Substitutions in a nanobody directed at the flagellar export chaperone FliS

The site on Liquorilactobacillus FliS posed a mixed chemical problem: its helices present nonpolar side chains among charged and polar ones, so a binder must cover the former while finding partners for the latter. All structures and outcomes here were computed, and experiments might show otherwise.

Target sequence: MGYREVNNDYLRTQVMSASPIKLIIMLYEGAIKSLRIAERAIEDKDVPRAHRYLRSAKKIVNELKSSVDTTVEGDVPEQLVRLYEYCSNQLMVANLTKDTKPVDIVIHILNELLESWKKIATEK

Starting nanobody: QVQLVESGGGLVQAEGSLRLSCLVSGDPGLIIVMGWYRQAPGKQREFVARIILGTLLDYADSVRGRFTISKDNSKKTLYLQMGSLQPEDTAVYYCRLSSGREYWGQGTQVTVSS

Here is the predicted structure of the unmutated complex.
Amino acid sequence: MGYREVNNDYLRTQVMSASPIKLIIMLYEGAIKSLRIAERAIEDKDVPRAHRYLRSAKKIVNELKSSVDTTVEGDVPEQLVRLYEYCSNQLMVANLTKDTKPVDIVIHILNELLESWKKIATEK
Amino acid sequence: QVQLVESGGGLVQAEGSLRLSCLVSGDPGLIIVMGWYRQAPGKQREFVARIILGTLLDYADSVRGRFTISKDNSKKTLYLQMGSLQPEDTAVYYCRLSSGREYWGQGTQVTVSS
Repeated sequence: MGYREVNNDYLRTQVMSASPIKLIIMLYEGAIKSLRIAERAIEDKDVPRAHRYLRSAKKIVNELKSSVDTTVEGDVPEQLVRLYEYCSNQLMVANLTKDTKPVDIVIHILNELLESWKKIATEK
Repeated sequence: QVQLVESGGGLVQAEGSLRLSCLVSGDPGLIIVMGWYRQAPGKQREFVARIILGTLLDYADSVRGRFTISKDNSKKTLYLQMGSLQPEDTAVYYCRLSSGREYWGQGTQVTVSS
């Protein structure tokens, strides 16, 4: 398995060829915002609000998954798809159980990836 | 139960080399990032190098060209090959693994003498 250093051109080619980087960042931030609202709703036992915002975040995660260009060579597109599928499943579990732990997991994953996208968006 | 155990630190002269290892025990799930951070006395912990999604390498500018990060999946071990070491590389080096949650090792001391 080969290694490749992260840079703007590589990421655009390997993982973000279907959408502008600014749109991807907005989707991540929107999903994370919806998830924080859902966490508060769960803690407040506001089930309808928790349901609404978990569904909203799940829809965004699915849009991110569909934007991955799987024709790009390398392991990264496939790994992104698996991560997004895992996130979507965790949000389903959160909605069924009204438990914040699966929500925290998704927020953590999205934040880890978002830092890389922001670095690319601000590079010359 | 996931645990990270660093090894390979020690005392080395300037311009010397060391290889750090981080053994991962347990099942962390889908791994997003494996990496190395360091903390010098009186300073904040700082990023050194990481592998994102198993293949994408990222290095701090201060170590680029001198340090090489790699992994061996069969041994469940993350490595940091450190070359051209300088006194300013002296720090406790920590292994970090991020999946659905974050894991840190206890650290290994690297001391570079002039």

Numbering runs sequentially along each chain. Initially, binder Leu30 and Ile32 in the CDR1 loop lay against target Leu83, CDR2 ran alongside the target's N-terminal segment, and CDR3 engaged target His108 and Glu112. Each step modified the template, meaning the best design so far.

The predicted effect of R101K with E102Q on binding was strongly negative. Both CDR3 residues had only grazed target His108, yet the variant could not be placed reliably. Such light contacts did not explain the loss.

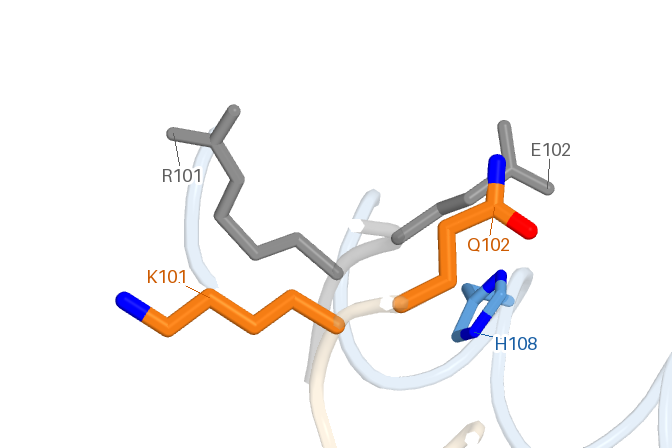
R101K and E102Q are shown near target His108, with old side chains gray, new ones orange and target residues blue. Only one of the repeated predictions is pictured each time, with dashes for its possible hydrogen bonds; the text goes by what most predictions agree on, which may be fewer bonds.

I52A pushed predicted binding downward. Binder Ile52 in CDR2 had lightly touched target Val6 and Ser116, whereas alanine reached only Ser116. Binder Arg50 gained hydrogen bonds, but those from the binder's backbone to target Gln79 and Arg4 disappeared, suggesting that bulk at position 52 helped seat the loop.

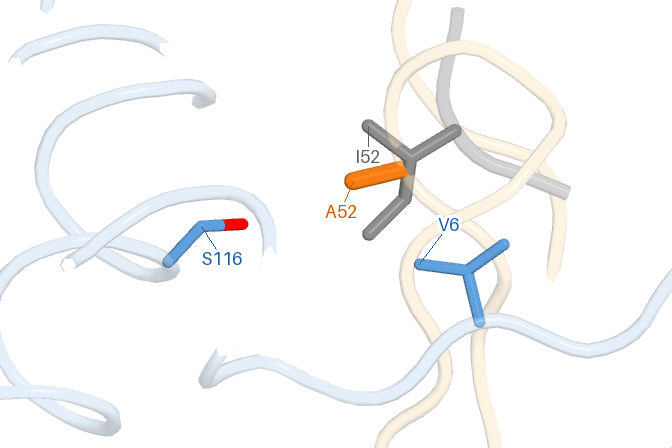
I52A is shown with target Val6 and Ser116.

The modelled outcome of R101L for target engagement was a large loss. Replacing the charged arginine, which had skimmed target His108, with a branched hydrocarbon left no dependable binding geometry. The cause was not evident from the contacts.

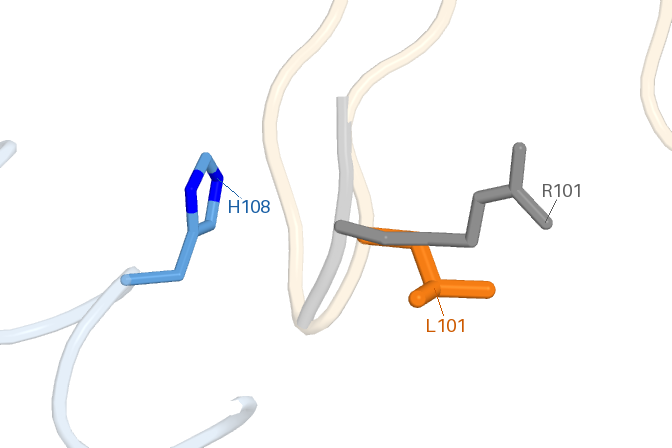
R101L is shown beside target His108.

Against the template, S99G was predicted to give a much poorer binder. Binder Ser99 had brushed target His108 and Ile109, and the variant had no well-defined placement. Glycine may have made CDR3 too flexible.

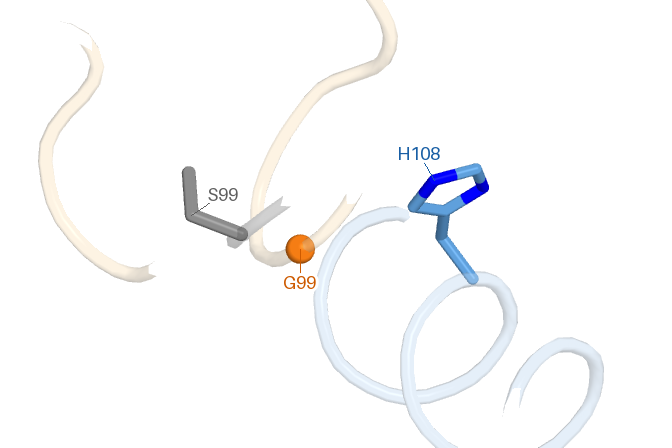
S99G is shown near target His108.

The computed effect of L57P on binding was strongly negative. Binder Leu57 in CDR2 had rested on target Tyr3 and formed backbone hydrogen bonds with target Arg4 and Val6. Proline lacks an amide hydrogen and restricts the backbone, which could explain why no credible complex emerged.

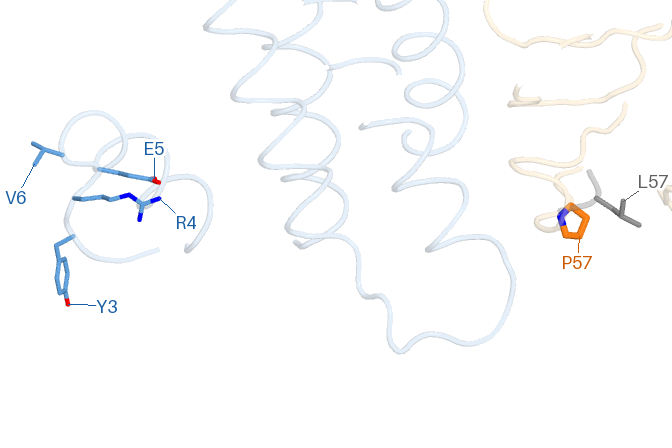
L57P is shown with target Tyr3, Arg4, Glu5 and Val6.

D58I drove expected binding sharply downward. Binder Asp58 in CDR2 had formed a salt bridge with target Lys119, while the variant could not be positioned with any certainty. A nonpolar group probably suited this charged neighborhood less than a short, polar one.

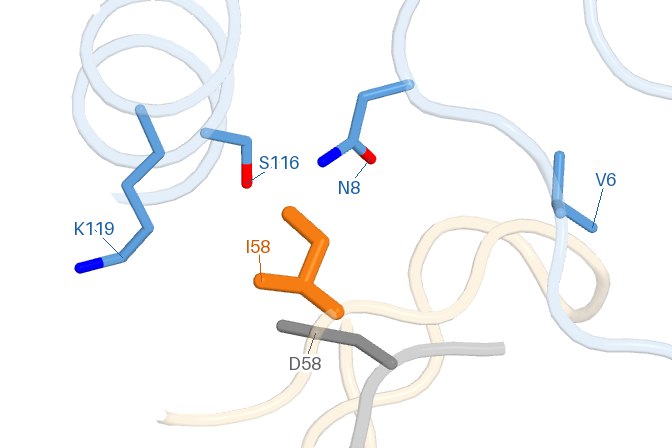
D58I is shown with target Val6, Asn8, Ser116 and Lys119.

For target engagement, the predicted outcome of G54F was a large loss. Binder Gly54 had made marginal contact with target Tyr3 and Gln79, and phenylalanine left the placement uncertain. The CDR2 loop may need glycine's backbone freedom or lack room for a ring.

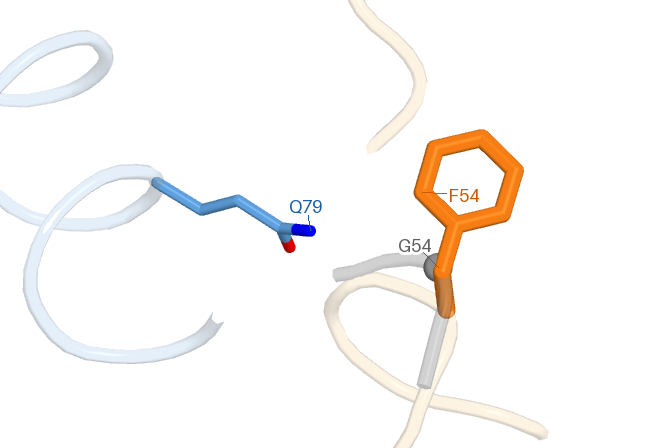
G54F is shown beside target Gln79.

Relative to the template, G100Q was predicted to make a much better binder. Binder Gly100 in CDR3 had scarcely reached target Ile105, His108 and Ile109, whereas glutamine packed against target Tyr86 and Ile105, apparently covering surface that glycine left bare. Binder Leu57 and Tyr59 also gained contact with target Glu5. This variant became the template.

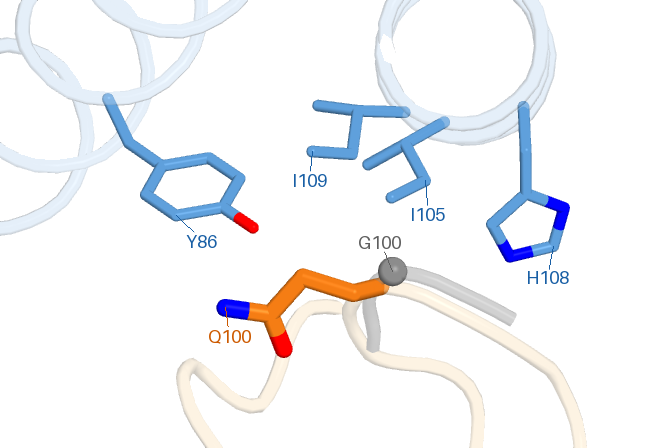
G100Q is shown with target Tyr86, Ile105, His108 and Ile109.

The combined effect of L56I and Q100L on modelled binding was negative. Binder Ile56 in CDR2 kept target Leu11 and Val76 but lost Val6 and Tyr10, while binder Leu100 met the same partners as glutamine. Altered branching at position 56 was a plausible cause, although neither substitution was tested alone.

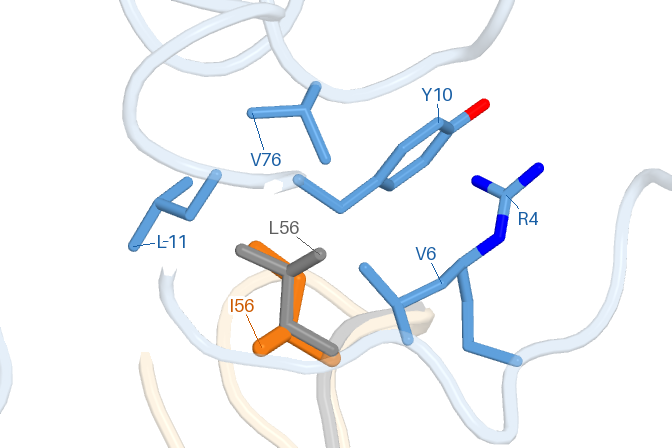
L56I is shown with target Val6, Tyr10, Leu11 and Val76.

Together, L53T and L57V sent predicted binding steeply downward. Binder Leu53 in CDR2 had lain against target Val76, Gln79, Leu80 and Leu113, and binder Leu57 along the target's N-terminal segment. No reliable arrangement remained, perhaps because one or both shorter side chains covered these surfaces poorly.

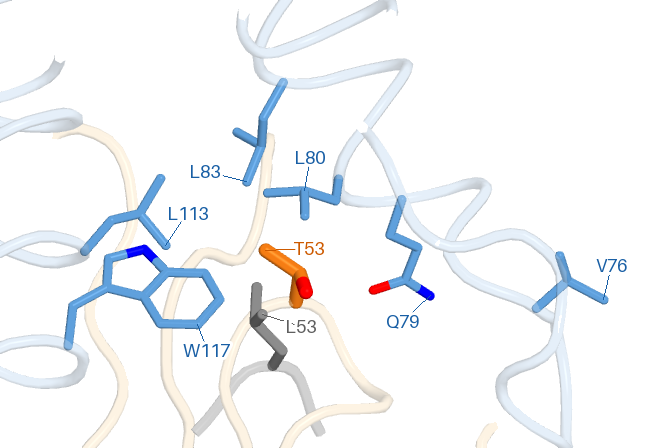
L53T is shown among target Val76, Gln79, Leu80 and Leu113.

The computed outcome of P28I with Q100G was a large loss of engagement. Binder position 28 in CDR1 had no persistent target contact before or after, while restoring glycine at 100 removed packing against target Tyr86 and Ile105. Given the earlier gain from G100Q, the reversal probably contributed.

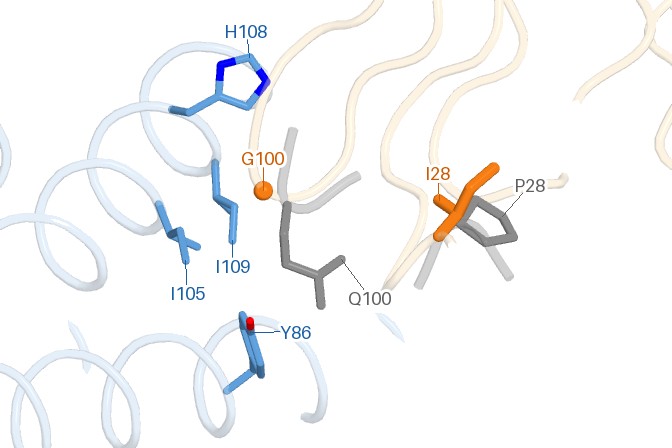
P28I and Q100G are shown with target Tyr86, Ile105, His108 and Ile109.

Compared with the template, S99T was expected to leave a poorer binder. This CDR3 residue's backbone hydrogen bond to target His108 survived, and binder Arg50 gained a salt bridge with target Glu115. The contacts did not account for the cost of the added methyl group.

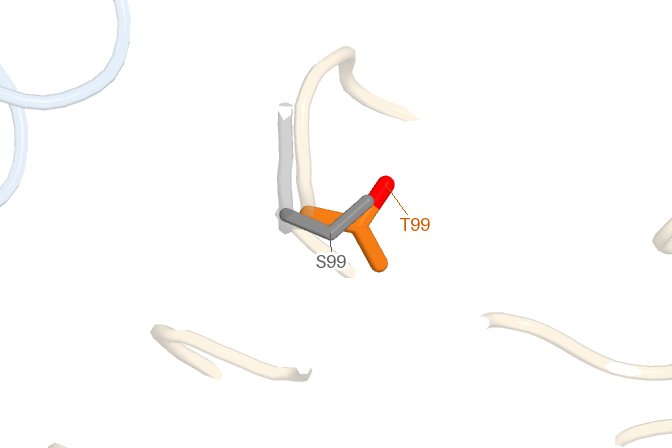
S99T is shown alone, with no target residue close enough to be drawn.

The predicted effect of L56F with D58N on binding was positive. Binder Phe56 retained target Tyr10, Leu11 and Val76 but not Val6. Binder Asn58 stayed against target Val6 and Lys119, giving up the salt bridge but removing a negative charge near target Glu123. Reduced repulsion, the larger ring, or both may have outweighed the lost contacts, including those between binder Leu53 and target Gln79. Both substitutions entered the template.

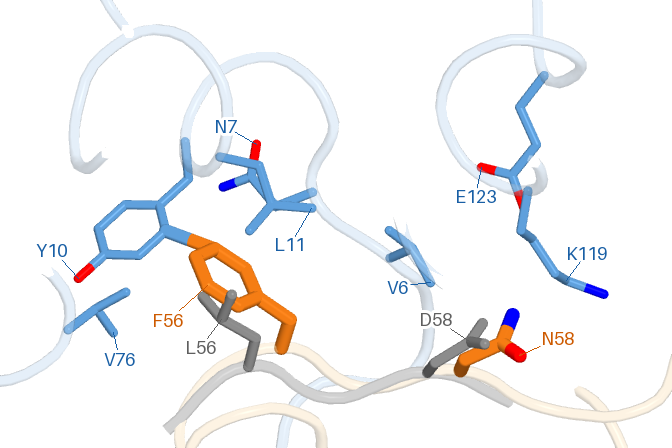
L56F and D58N are shown with target Tyr10, Leu11, Val76, Lys119 and Glu123.

L30F pushed computed binding far downward. Binder Leu30 in CDR1 had fitted against target Arg82, Leu83 and Tyr86; phenylalanine exchanged Tyr86 for Gln79, and binder Phe56 lost target Tyr10. The ring seemed a poorer match for this helical surface.

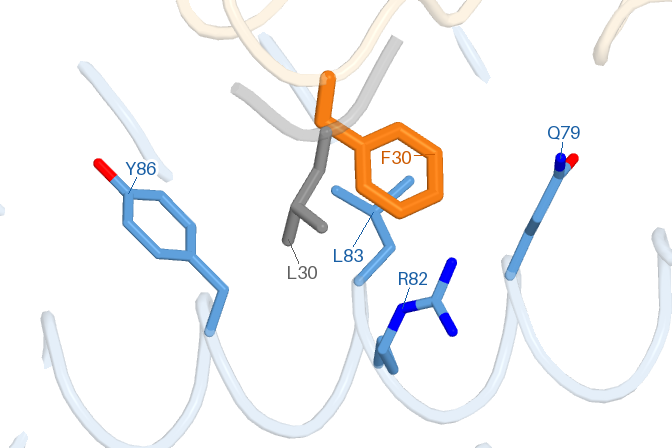
L30F is shown with target Gln79, Arg82, Leu83 and Tyr86.

The expected outcome of T55I with Y59D for engagement was a large loss. In CDR2, binder Thr55 had rested on target Val76, and binder Tyr59 had brushed target Glu5. The variant found no convincing position. Aspartate may have repelled that glutamate, but the substitutions were not tested separately.

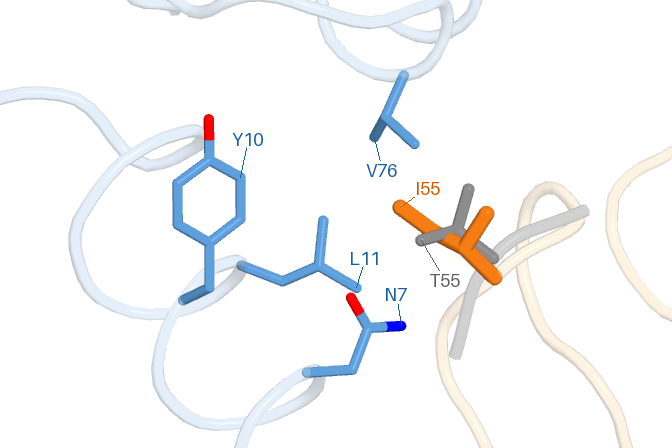
T55I is shown with target Asn7, Tyr10, Leu11 and Val76.

Against the template, N58Q was predicted to leave a far poorer binder. Binder Asn58 had packed against target Val6 and Lys119, but glutamine only grazed Lys119 and Ile120, and binder Leu30 lost target Tyr86. Since the amide was preserved, extra length was the likely difficulty.

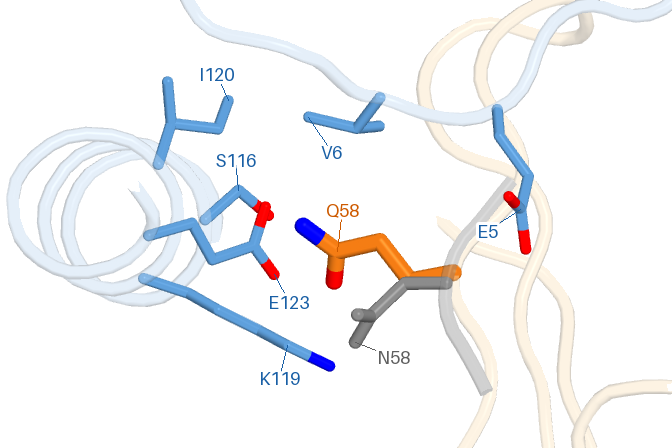
N58Q is shown with target Val6, Lys119, Ile120 and Glu123.

The modelled effect of R101Y on binding was roughly neutral. Tyrosine traded a faint contact with target His108 for packing against target Ile105. However, the nanobody shifted and lost packing with target Tyr3, Tyr10 and Leu11, possibly cancelling the gain. The template kept Arg101.

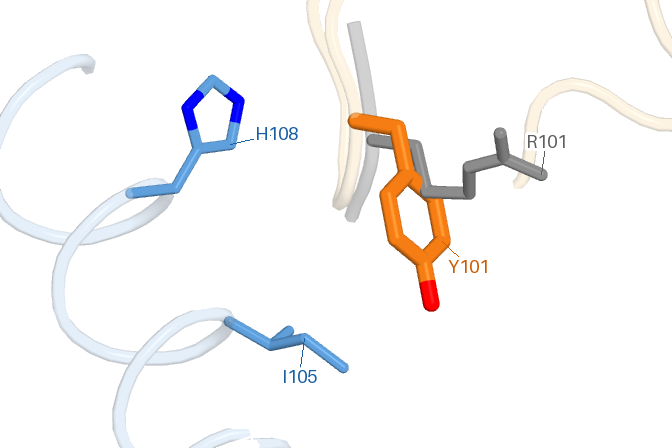
R101Y is shown with target Ile105 and His108.

I52F moved predicted binding upward. Binder Ile52 had packed only against target Ser116, whereas phenylalanine also reached target Leu113, Trp117 and Ile120. Binder Arg50 gained a hydrogen bond to target Ser116, although packing with target Tyr3 and Tyr10 was lost. Consistent with the decline after I52A, a larger side chain appeared to fill this hydrophobic patch better. The substitution was kept.

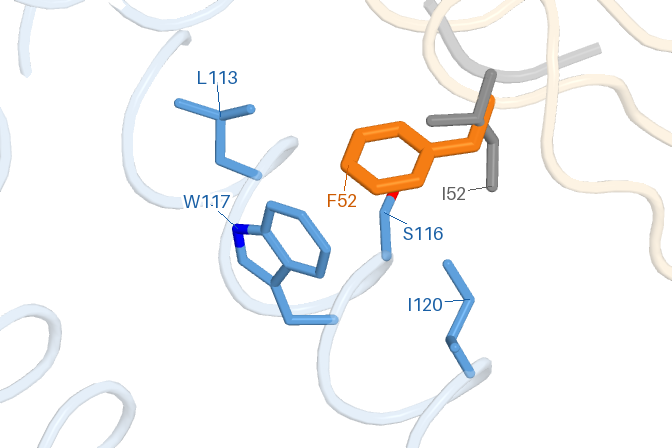
I52F is shown with target Leu113, Ser116, Trp117 and Ile120.

The best design carried I52F, L56F, D58N and G100Q. It had a confidently modelled interface and was predicted to bind far better than the starting nanobody.

Final sequence: QVQLVESGGGLVQAEGSLRLSCLVSGDPGLIIVMGWYRQAPGKQREFVARIFLGTFLNYADSVRGRFTISKDNSKKTLYLQMGSLQPEDTAVYYCRLSSQREYWGQGTQVTVSS

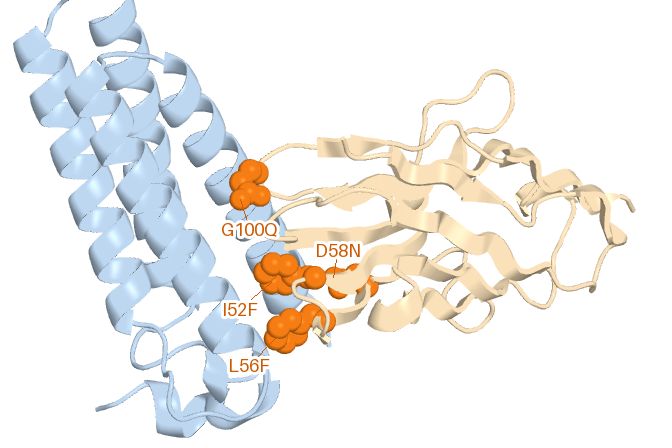
The final complex is shown with the target pale blue, the binder pale orange and the side chains that differ from the start as orange spheres.

Overall, the predictions favored well-fitted hydrophobic coverage of the helices: binder Leu30 and Ile32 around target Leu83, binder Phe52 against target Leu113, Trp117 and Ile120, and binder Leu53 and Phe56 near target Val76. They also favored glutamine at binder position 100, reaching target Tyr86 and Ile105, and a short polar side chain at 58 beside target Lys119, although binder Asn58 and Phe56 were only introduced together. Binder Arg96, Ser98 and Ser99 supplied polar contacts around target Glu112 and His108. The predictions argued against shrinking binder position 52, and against phenylalanine at 30 or 54, proline at 57, isoleucine or glutamine at 58, glycine or threonine at 99, and leucine at 101.